The starting design is a nanobody directed at small ribosomal subunit protein bS6 from a candidate division WOR-3 bacterium. Residues are numbered sequentially along each chain, not by an antibody scheme.

Target sequence: MKKYELAVIIDGNLNEESVNKIRQELTENLTGYGATVTETKIERRAFAYPIRKQREGTYLFINFYAPPTTPENLRRDLLHREELLRIAIFRLPEKNAAQTNENEKTTSVPSV

Starting nanobody: EVQLVESGGGLVQAGGSLRLSCVASGIIVSKAQIAWYRQPPGNERDWVATIVGDQIIYADSVKGRFTVSRDNAKNTLYLQMNSLEPEDTATYYCWDVFTNIWGQGTLVTVSS

Co-folded model of the target and the binder:
Amino acid sequence: MKKYELAVIIDGNLNEESVNKIRQELTENLTGYGATVTETKIERRAFAYPIRKQREGTYLFINFYAPPTTPENLRRDLLHREELLRIAIFRLPEKNAAQTNENEKTTSVPSV
Amino acid sequence: EVQLVESGGGLVQAGGSLRLSCVASGIIVSKAQIAWYRQPPGNERDWVATIVGDQIIYADSVKGRFTVSRDNAKNTLYLQMNSLEPEDTATYYCWDVFTNIWGQGTLVTVSS
Repeated sequence: MKKYELAVIIDGNLNEESVNKIRQELTENLTGYGATVTETKIERRAFAYPIRKQREGTYLFINFYAPPTTPENLRRDLLHREELLRIAIFRLPEKNAAQTNENEKTTSVPSV
Repeated sequence: EVQLVESGGGLVQAGGSLRLSCVASGIIVSKAQIAWYRQPPGNERDWVATIVGDQIIYADSVKGRFTVSRDNAKNTLYLQMNSLEPEDTATYYCWDVFTNIWGQGTLVTVSS
């Protein structure tokens, strides 16, 4: 089990109900890959530059523990979701974090 | 109408033990992903532990001292806290990951 953060930017035109549904769907999907979710955070943020002509959007952060195969499987599933403007998955430091995990970095994927 | 109700908090001396309860309604605890969190006075909430199915993951700060258990007949989650330290002083919450519902919290004060 490794520690990860999923960061997604959700289409800024979606209302709070739709954002909460996406959050629930993603946490359920993660559990299906054997992940254990430890935190979710939703923030509305202005973009430094427009994304698909939007000036702000909703950031969803999900922290979880999972098998190392989970990021690739998750990324594959999320690439098809049009409501996700950006998708990134980061591997996080664990209890023995005296040394960074730069050589084991997770990959980032562009949103569609 | 998901509801989580924590209880069992109180004043305890350092080195002591305490058991917290989280009684759930509107969800089935054995099918949910539920986390314990704590908020020390004047600080942000800290993740303590998460249970999903038969998997339990603990934060490093509590590993070996705290134990999560579940009573499916009572739809209740427990947090057994041993070897308590003043740093464990906090309001303790349970959180249902999928529905994003939090309990009201129960205060634990550990005196030296």

The nanobody lies across a target helix and a neighbouring strand. Its CDR3 residues Val97, Phe98 and Asn100 meet the helix between target Arg23 and Thr31. Its Gln33 (CDR1), Tyr37 and Trp47 (framework), Trp95 (CDR3) and several CDR2 residues line the strand from target Thr36 to Thr40, with Trp47 and Ile57 also reaching target Tyr65.

All structures and binding effects described here are model predictions, and experiments might show otherwise. Each trial makes substitutions in the incumbent, the best nanobody so far, and is compared with it.

## Trial 1

Trp95Ser replaces a CDR3 ring that rests on target Thr38, Glu39 and Thr40. Predicted binding is greatly reduced, and no reliable pose emerges. Serine is probably too small to cover this stretch of strand.

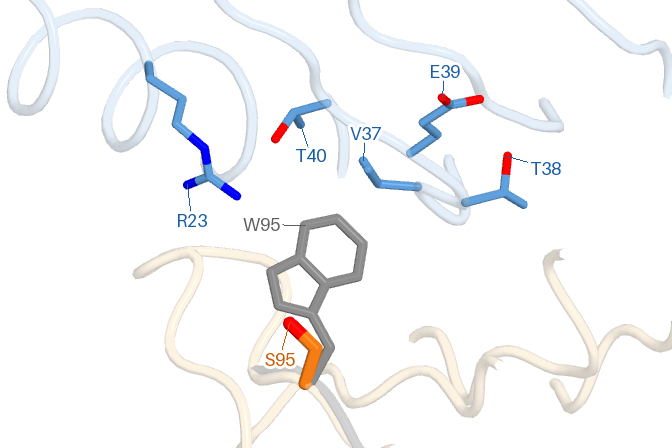
Trp95Ser overlaid on the earlier pose near target Thr38, Glu39 and Thr40, with the old side chain gray, the new one orange and target residues blue. Dashes in these pictures mark polar contacts in a single prediction; the text goes by what most predictions agree on, which may be fewer bonds.

## Trial 2

Ile57Tyr changes a CDR2 residue lying against target Thr36 and Tyr65. Predicted affinity falls sharply, leaving no dependable placement. The aromatic ring may be too bulky for this site.

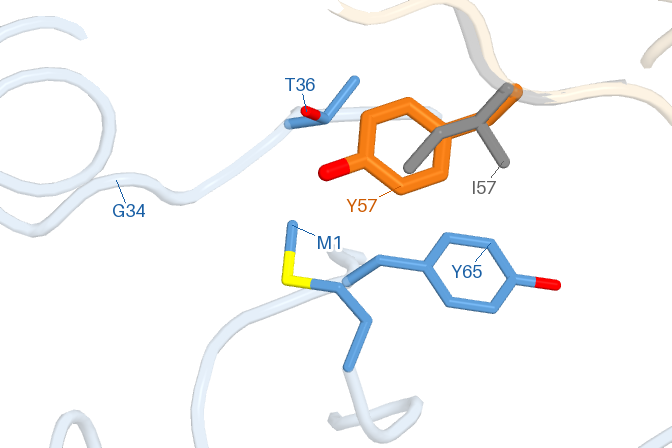
Ile57Tyr overlaid on the earlier pose near target Thr36 and Tyr65.

## Trial 3

Val97Ser/Phe98Trp alters two CDR3 residues whose backbones hydrogen-bond to target Arg23. The valine touches target Thr27 and Val37, and the phenylalanine Thr27, Glu28 and Thr31. The variant is expected to be a much weaker binder, and its position is uncertain. Either lost nonpolar contact at 97 or added bulk at 98 could be responsible.

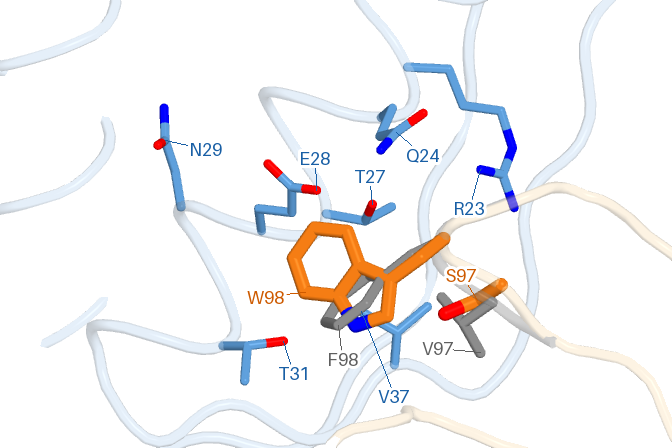
Val97Ser/Phe98Trp overlaid on the earlier pose near target Arg23, Thr27, Glu28, Thr31 and Val37.

## Trial 4

Ile57Leu/Phe98Lys reshapes the side chain against target Thr36 and Tyr65 and puts a positive charge where the ring meets the helix. Predicted binding is strongly reduced, without a credible pose. Lysine might in principle pair with target Glu28, but no benefit appears, and the two effects cannot be separated.

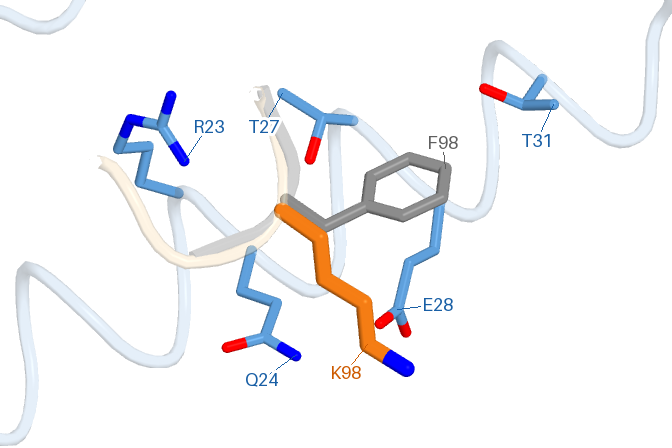
Phe98Lys overlaid on the earlier pose near target Thr27, Glu28 and Thr31.

## Trial 5

Val52Arg/Phe98Lys combines the same lysine with a change to the CDR2 valine touching target Thr36. Predicted affinity drops steeply, and the model cannot place the nanobody reliably. The shared lysine is a suspect, although arginine could also crowd the strand.

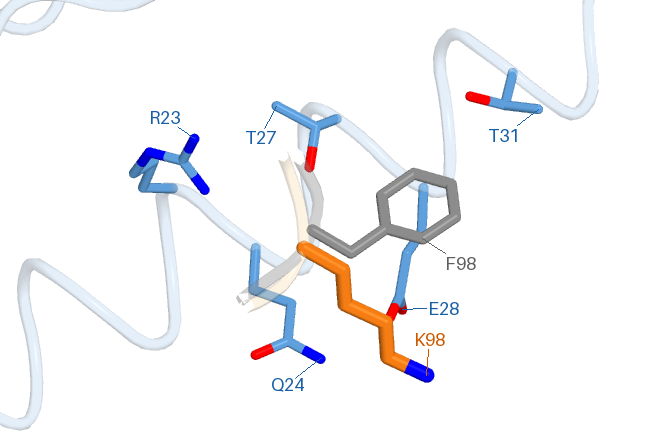
Phe98Lys overlaid on the earlier pose beside target Arg23, Thr27 and Glu28.

## Trial 6

Phe98Asn, made alone, exchanges the ring on target Thr27, Glu28 and Thr31 for a small amide. Predicted binding is improved, and this variant becomes the incumbent. Asn98 keeps the backbone bond to target Arg23 and the Glu28 contact, and adds a hydrogen bond to Thr27, suggesting that a compact polar group suits this polar helix face. Elsewhere, binder Val52 reaches target Thr31 and binder Gln55 bonds to the target Gly34 backbone, while binder Gln33 leaves target Thr36.

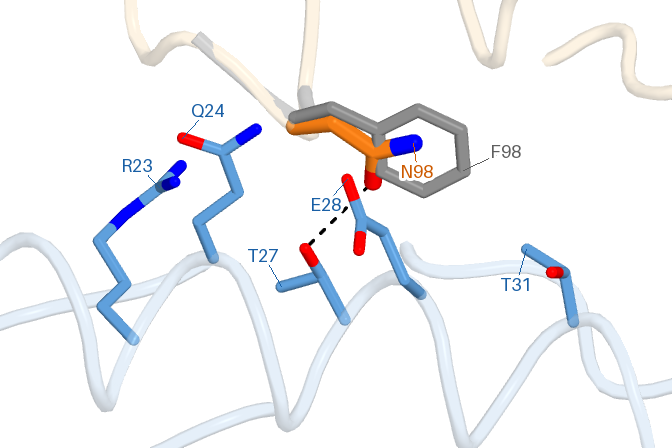
Phe98Asn with target Arg23, Thr27, Glu28 and Thr31.

## Trial 7

Gln55Lys replaces a CDR2 amide that hydrogen-bonds to target Thr36 and the Gly34 backbone. The result is expected to be a far weaker binder. Lysine retains only the Gly34 bond. It can donate hydrogen bonds but not accept them, and a charged group may suit this spot less well than a neutral one.

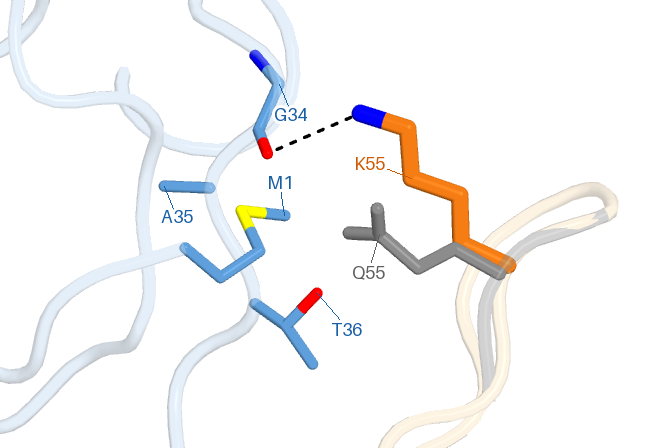
Gln55Lys with target Gly34, Ala35 and Thr36.

## Trial 8

Gln55Lys/Asn98Phe removes the same amide along with the asparagine bonded to target Thr27. Predicted affinity falls substantially, and the pose shifts. Lys55 touches target Met1 and bonds to the Gly34 backbone, while Phe98 recovers its original helix contacts. Hydrogen bonds to target Thr27 and Thr36 are both lost, and the extra packing apparently does not compensate.

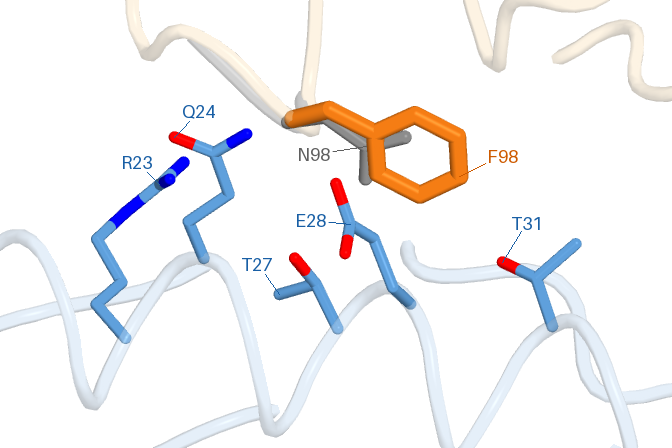
Asn98Phe with target Arg23, Thr27, Glu28 and Thr31.

## Trial 9

Asn100Asp puts a negative charge on the CDR3 residue that touches and hydrogen-bonds to target Arg23. Predicted binding is greatly reduced, with no trustworthy pose. A salt bridge might have seemed plausible, and the contacts do not explain the loss. The amide's ability to donate a hydrogen bond may matter.

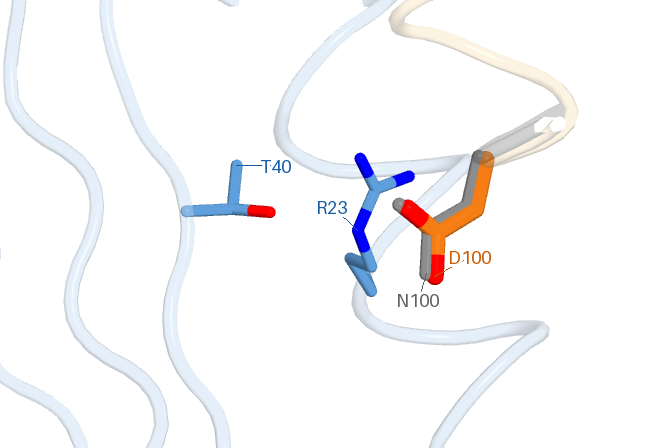
Asn100Asp overlaid on the earlier pose near target Arg23 and Thr40.

## Trial 10

Thr50Lys changes a CDR2 residue that sits against target Thr36 and hydrogen-bonds to the Val37 backbone. Predicted affinity falls heavily, and no convincing complex forms in the model. A long, charged side chain probably cannot reproduce the hydroxyl's close approach to the strand.

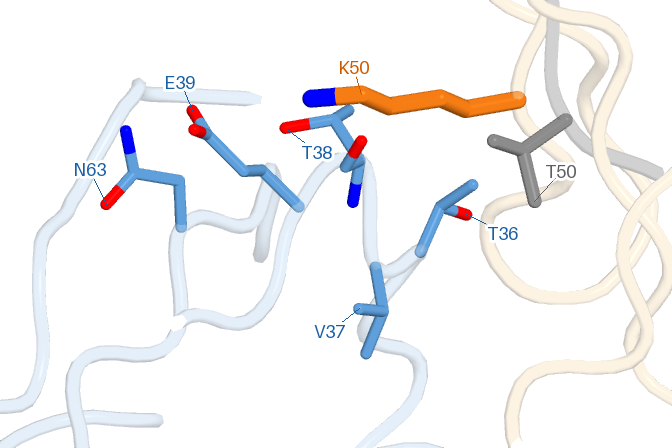
Thr50Lys overlaid on the earlier pose near target Thr36, Val37 and Thr38.

## Trial 11

Asn100Arg returns to the amide partnering target Arg23. This variant is expected to bind much more weakly and has no well-defined pose. Bulk and repulsion between arginines are plausible causes, but since aspartate also fares poorly, the site may specifically favor a neutral amide.

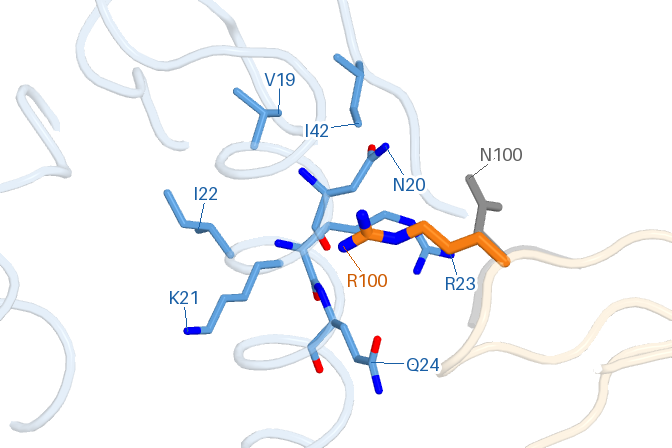
Asn100Arg overlaid on the earlier pose near target Asn20, Arg23 and Gln24.

## Trial 12

Trp95Tyr places a smaller aromatic residue where tryptophan covers the target strand around Glu39 and Thr40. Predicted binding is severely reduced, and the placement becomes unreliable. Taken with the serine result, this suggests that the broad indole surface matters more than aromatic character alone.

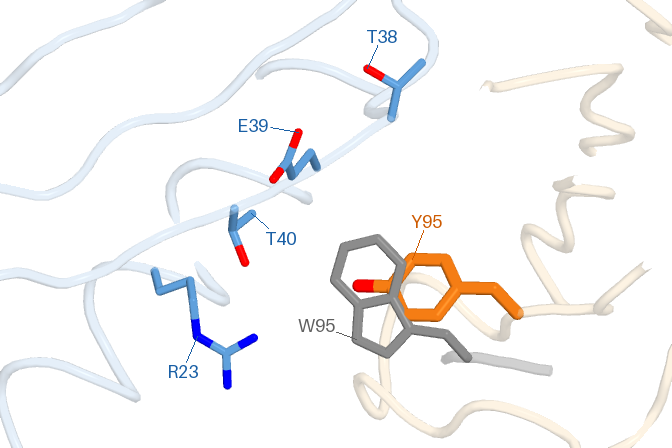
Trp95Tyr with target Thr38, Glu39 and Thr40.

## Trial 13

Thr50Ile/Asn98His replaces the residues hydrogen-bonded to the target Val37 backbone and to target Thr27. Predicted affinity falls a long way, with no secure pose. Isoleucine has no hydroxyl, and histidine may not match asparagine's reach, but neither can be singled out.

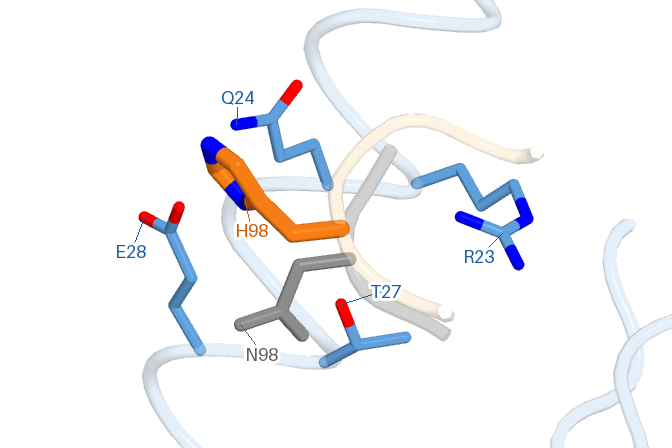
Asn98His overlaid on the earlier pose near target Arg23, Thr27 and Glu28.

## Trial 14

Ile57Thr makes the side chain against target Thr36 and Tyr65 smaller and more polar. A much weaker binder is expected. Threonine keeps both contacts, but the pose shifts and binder Val52 loses target Thr31. The hydroxyl may be unwelcome where a nonpolar group previously met the tyrosine ring.

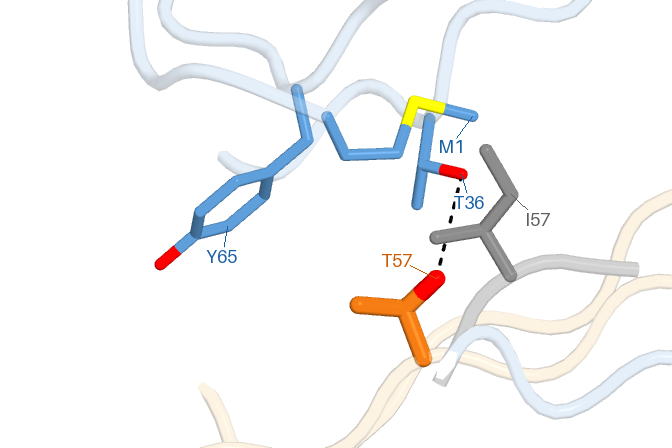
Ile57Thr with target Met1, Thr36 and Tyr65.

## Trial 15

Val52Ala/Ile57Val trims two CDR2 residues, the first touching target Thr31 and Thr36, the second Thr36 and Tyr65. Predicted affinity rises, and both substitutions join Asn98 in the new incumbent. Ala52 keeps only the Thr36 contact, Val57 keeps both of its partners, and binder Gln33 gains a hydrogen bond to the target Ala35 backbone. Binder Gln55 now bonds only to target Gly34. Smaller nonpolar side chains may let the nanobody settle closer, though the gain cannot be assigned to either one.

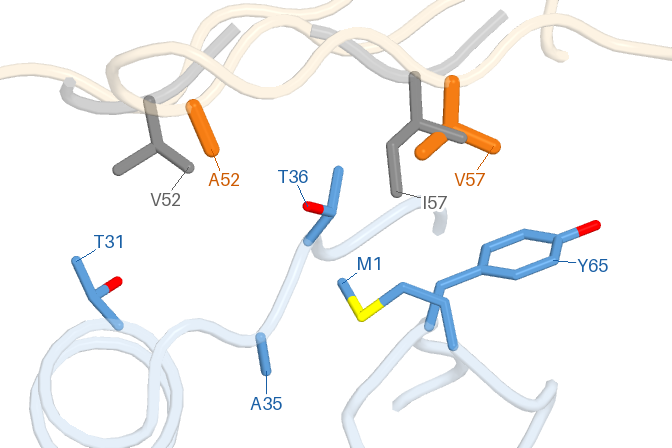
Val52Ala/Ile57Val with target Thr31, Ala35, Thr36 and Tyr65.

## Trial 16

Ala32Ser/Gln55Lys changes a CDR1 residue with no persistent target contact and the glutamine bonded to the target Gly34 backbone. Predicted binding is greatly reduced. Ser32 makes no lasting contact either, and Lys55 keeps the Gly34 bond. Binder Asn98 loses target Glu28, while binder Gln33 regains target Thr36. These small changes hardly explain the drop, but lysine at 55 is the likelier cause, given trial 7.

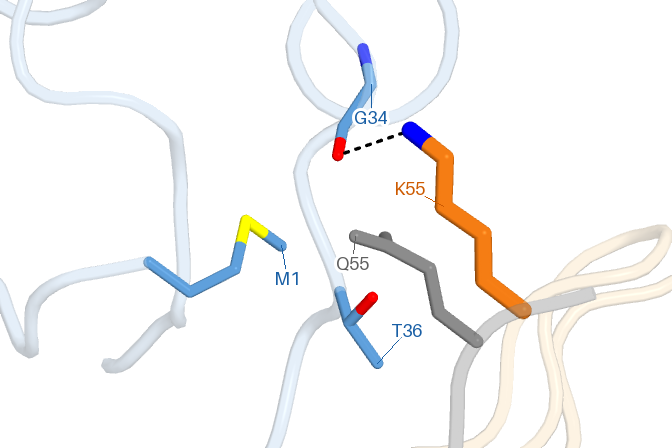
Gln55Lys with target Met1, Gly34 and Thr36.

## Trial 17

Thr50Val swaps a hydroxyl for a methyl in the residue touching target Thr36 and bonded to the Val37 backbone. Predicted affinity falls sharply, and no reliable pose remains. Because the two side chains are nearly the same shape, the lost hydrogen bond is the likely reason.

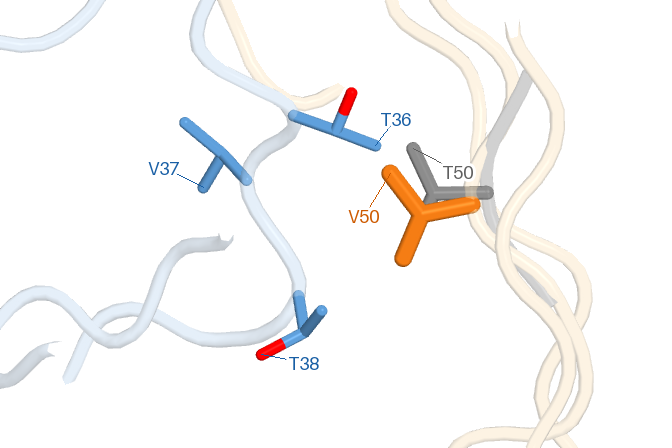
Thr50Val overlaid on the earlier pose near target Thr36, Val37 and Thr38.

## The best design and the target's preferences

The best design is that of trial 15, carrying Val52Ala/Ile57Val/Phe98Asn. Its interface is modelled with confidence, and it is expected to be a much stronger binder than the starting nanobody.

Final nanobody: EVQLVESGGGLVQAGGSLRLSCVASGIIVSKAQIAWYRQPPGNERDWVATIAGDQIVYADSVKGRFTVSRDNAKNTLYLQMNSLEPEDTATYYCWDVNTNIWGQGTLVTVSS

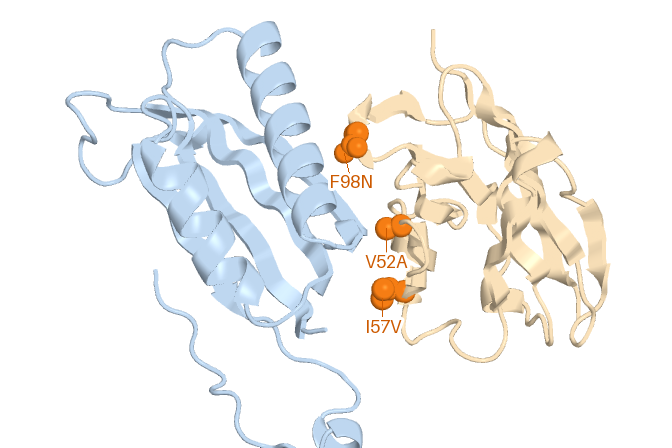
The whole final complex, with the target pale blue, the binder pale orange and side chains that differ from the start as orange spheres.

Along the target strand, the predictions favor a hydroxyl at binder position 50 for the Val37 backbone and tryptophan at 95 over Glu39 and Thr40. Small nonpolar residues at 52 and 57, tested as a pair, suit target Thr36 and Tyr65. Binder Gln33, Tyr37 and Trp47 also engage this strand but are never varied, and Val97, which bridges strand and helix, is never varied alone.

Elsewhere, the predictions favor neutral amides: binder Asn98 for target Thr27, Asn100 for target Arg23 and Gln55 for the target Gly34 backbone. They argue against smaller residues at 95, loss of the hydroxyl at 50, and tyrosine or threonine at 57. Every variant that introduces a charge has much lower predicted affinity, even beside an oppositely charged target residue.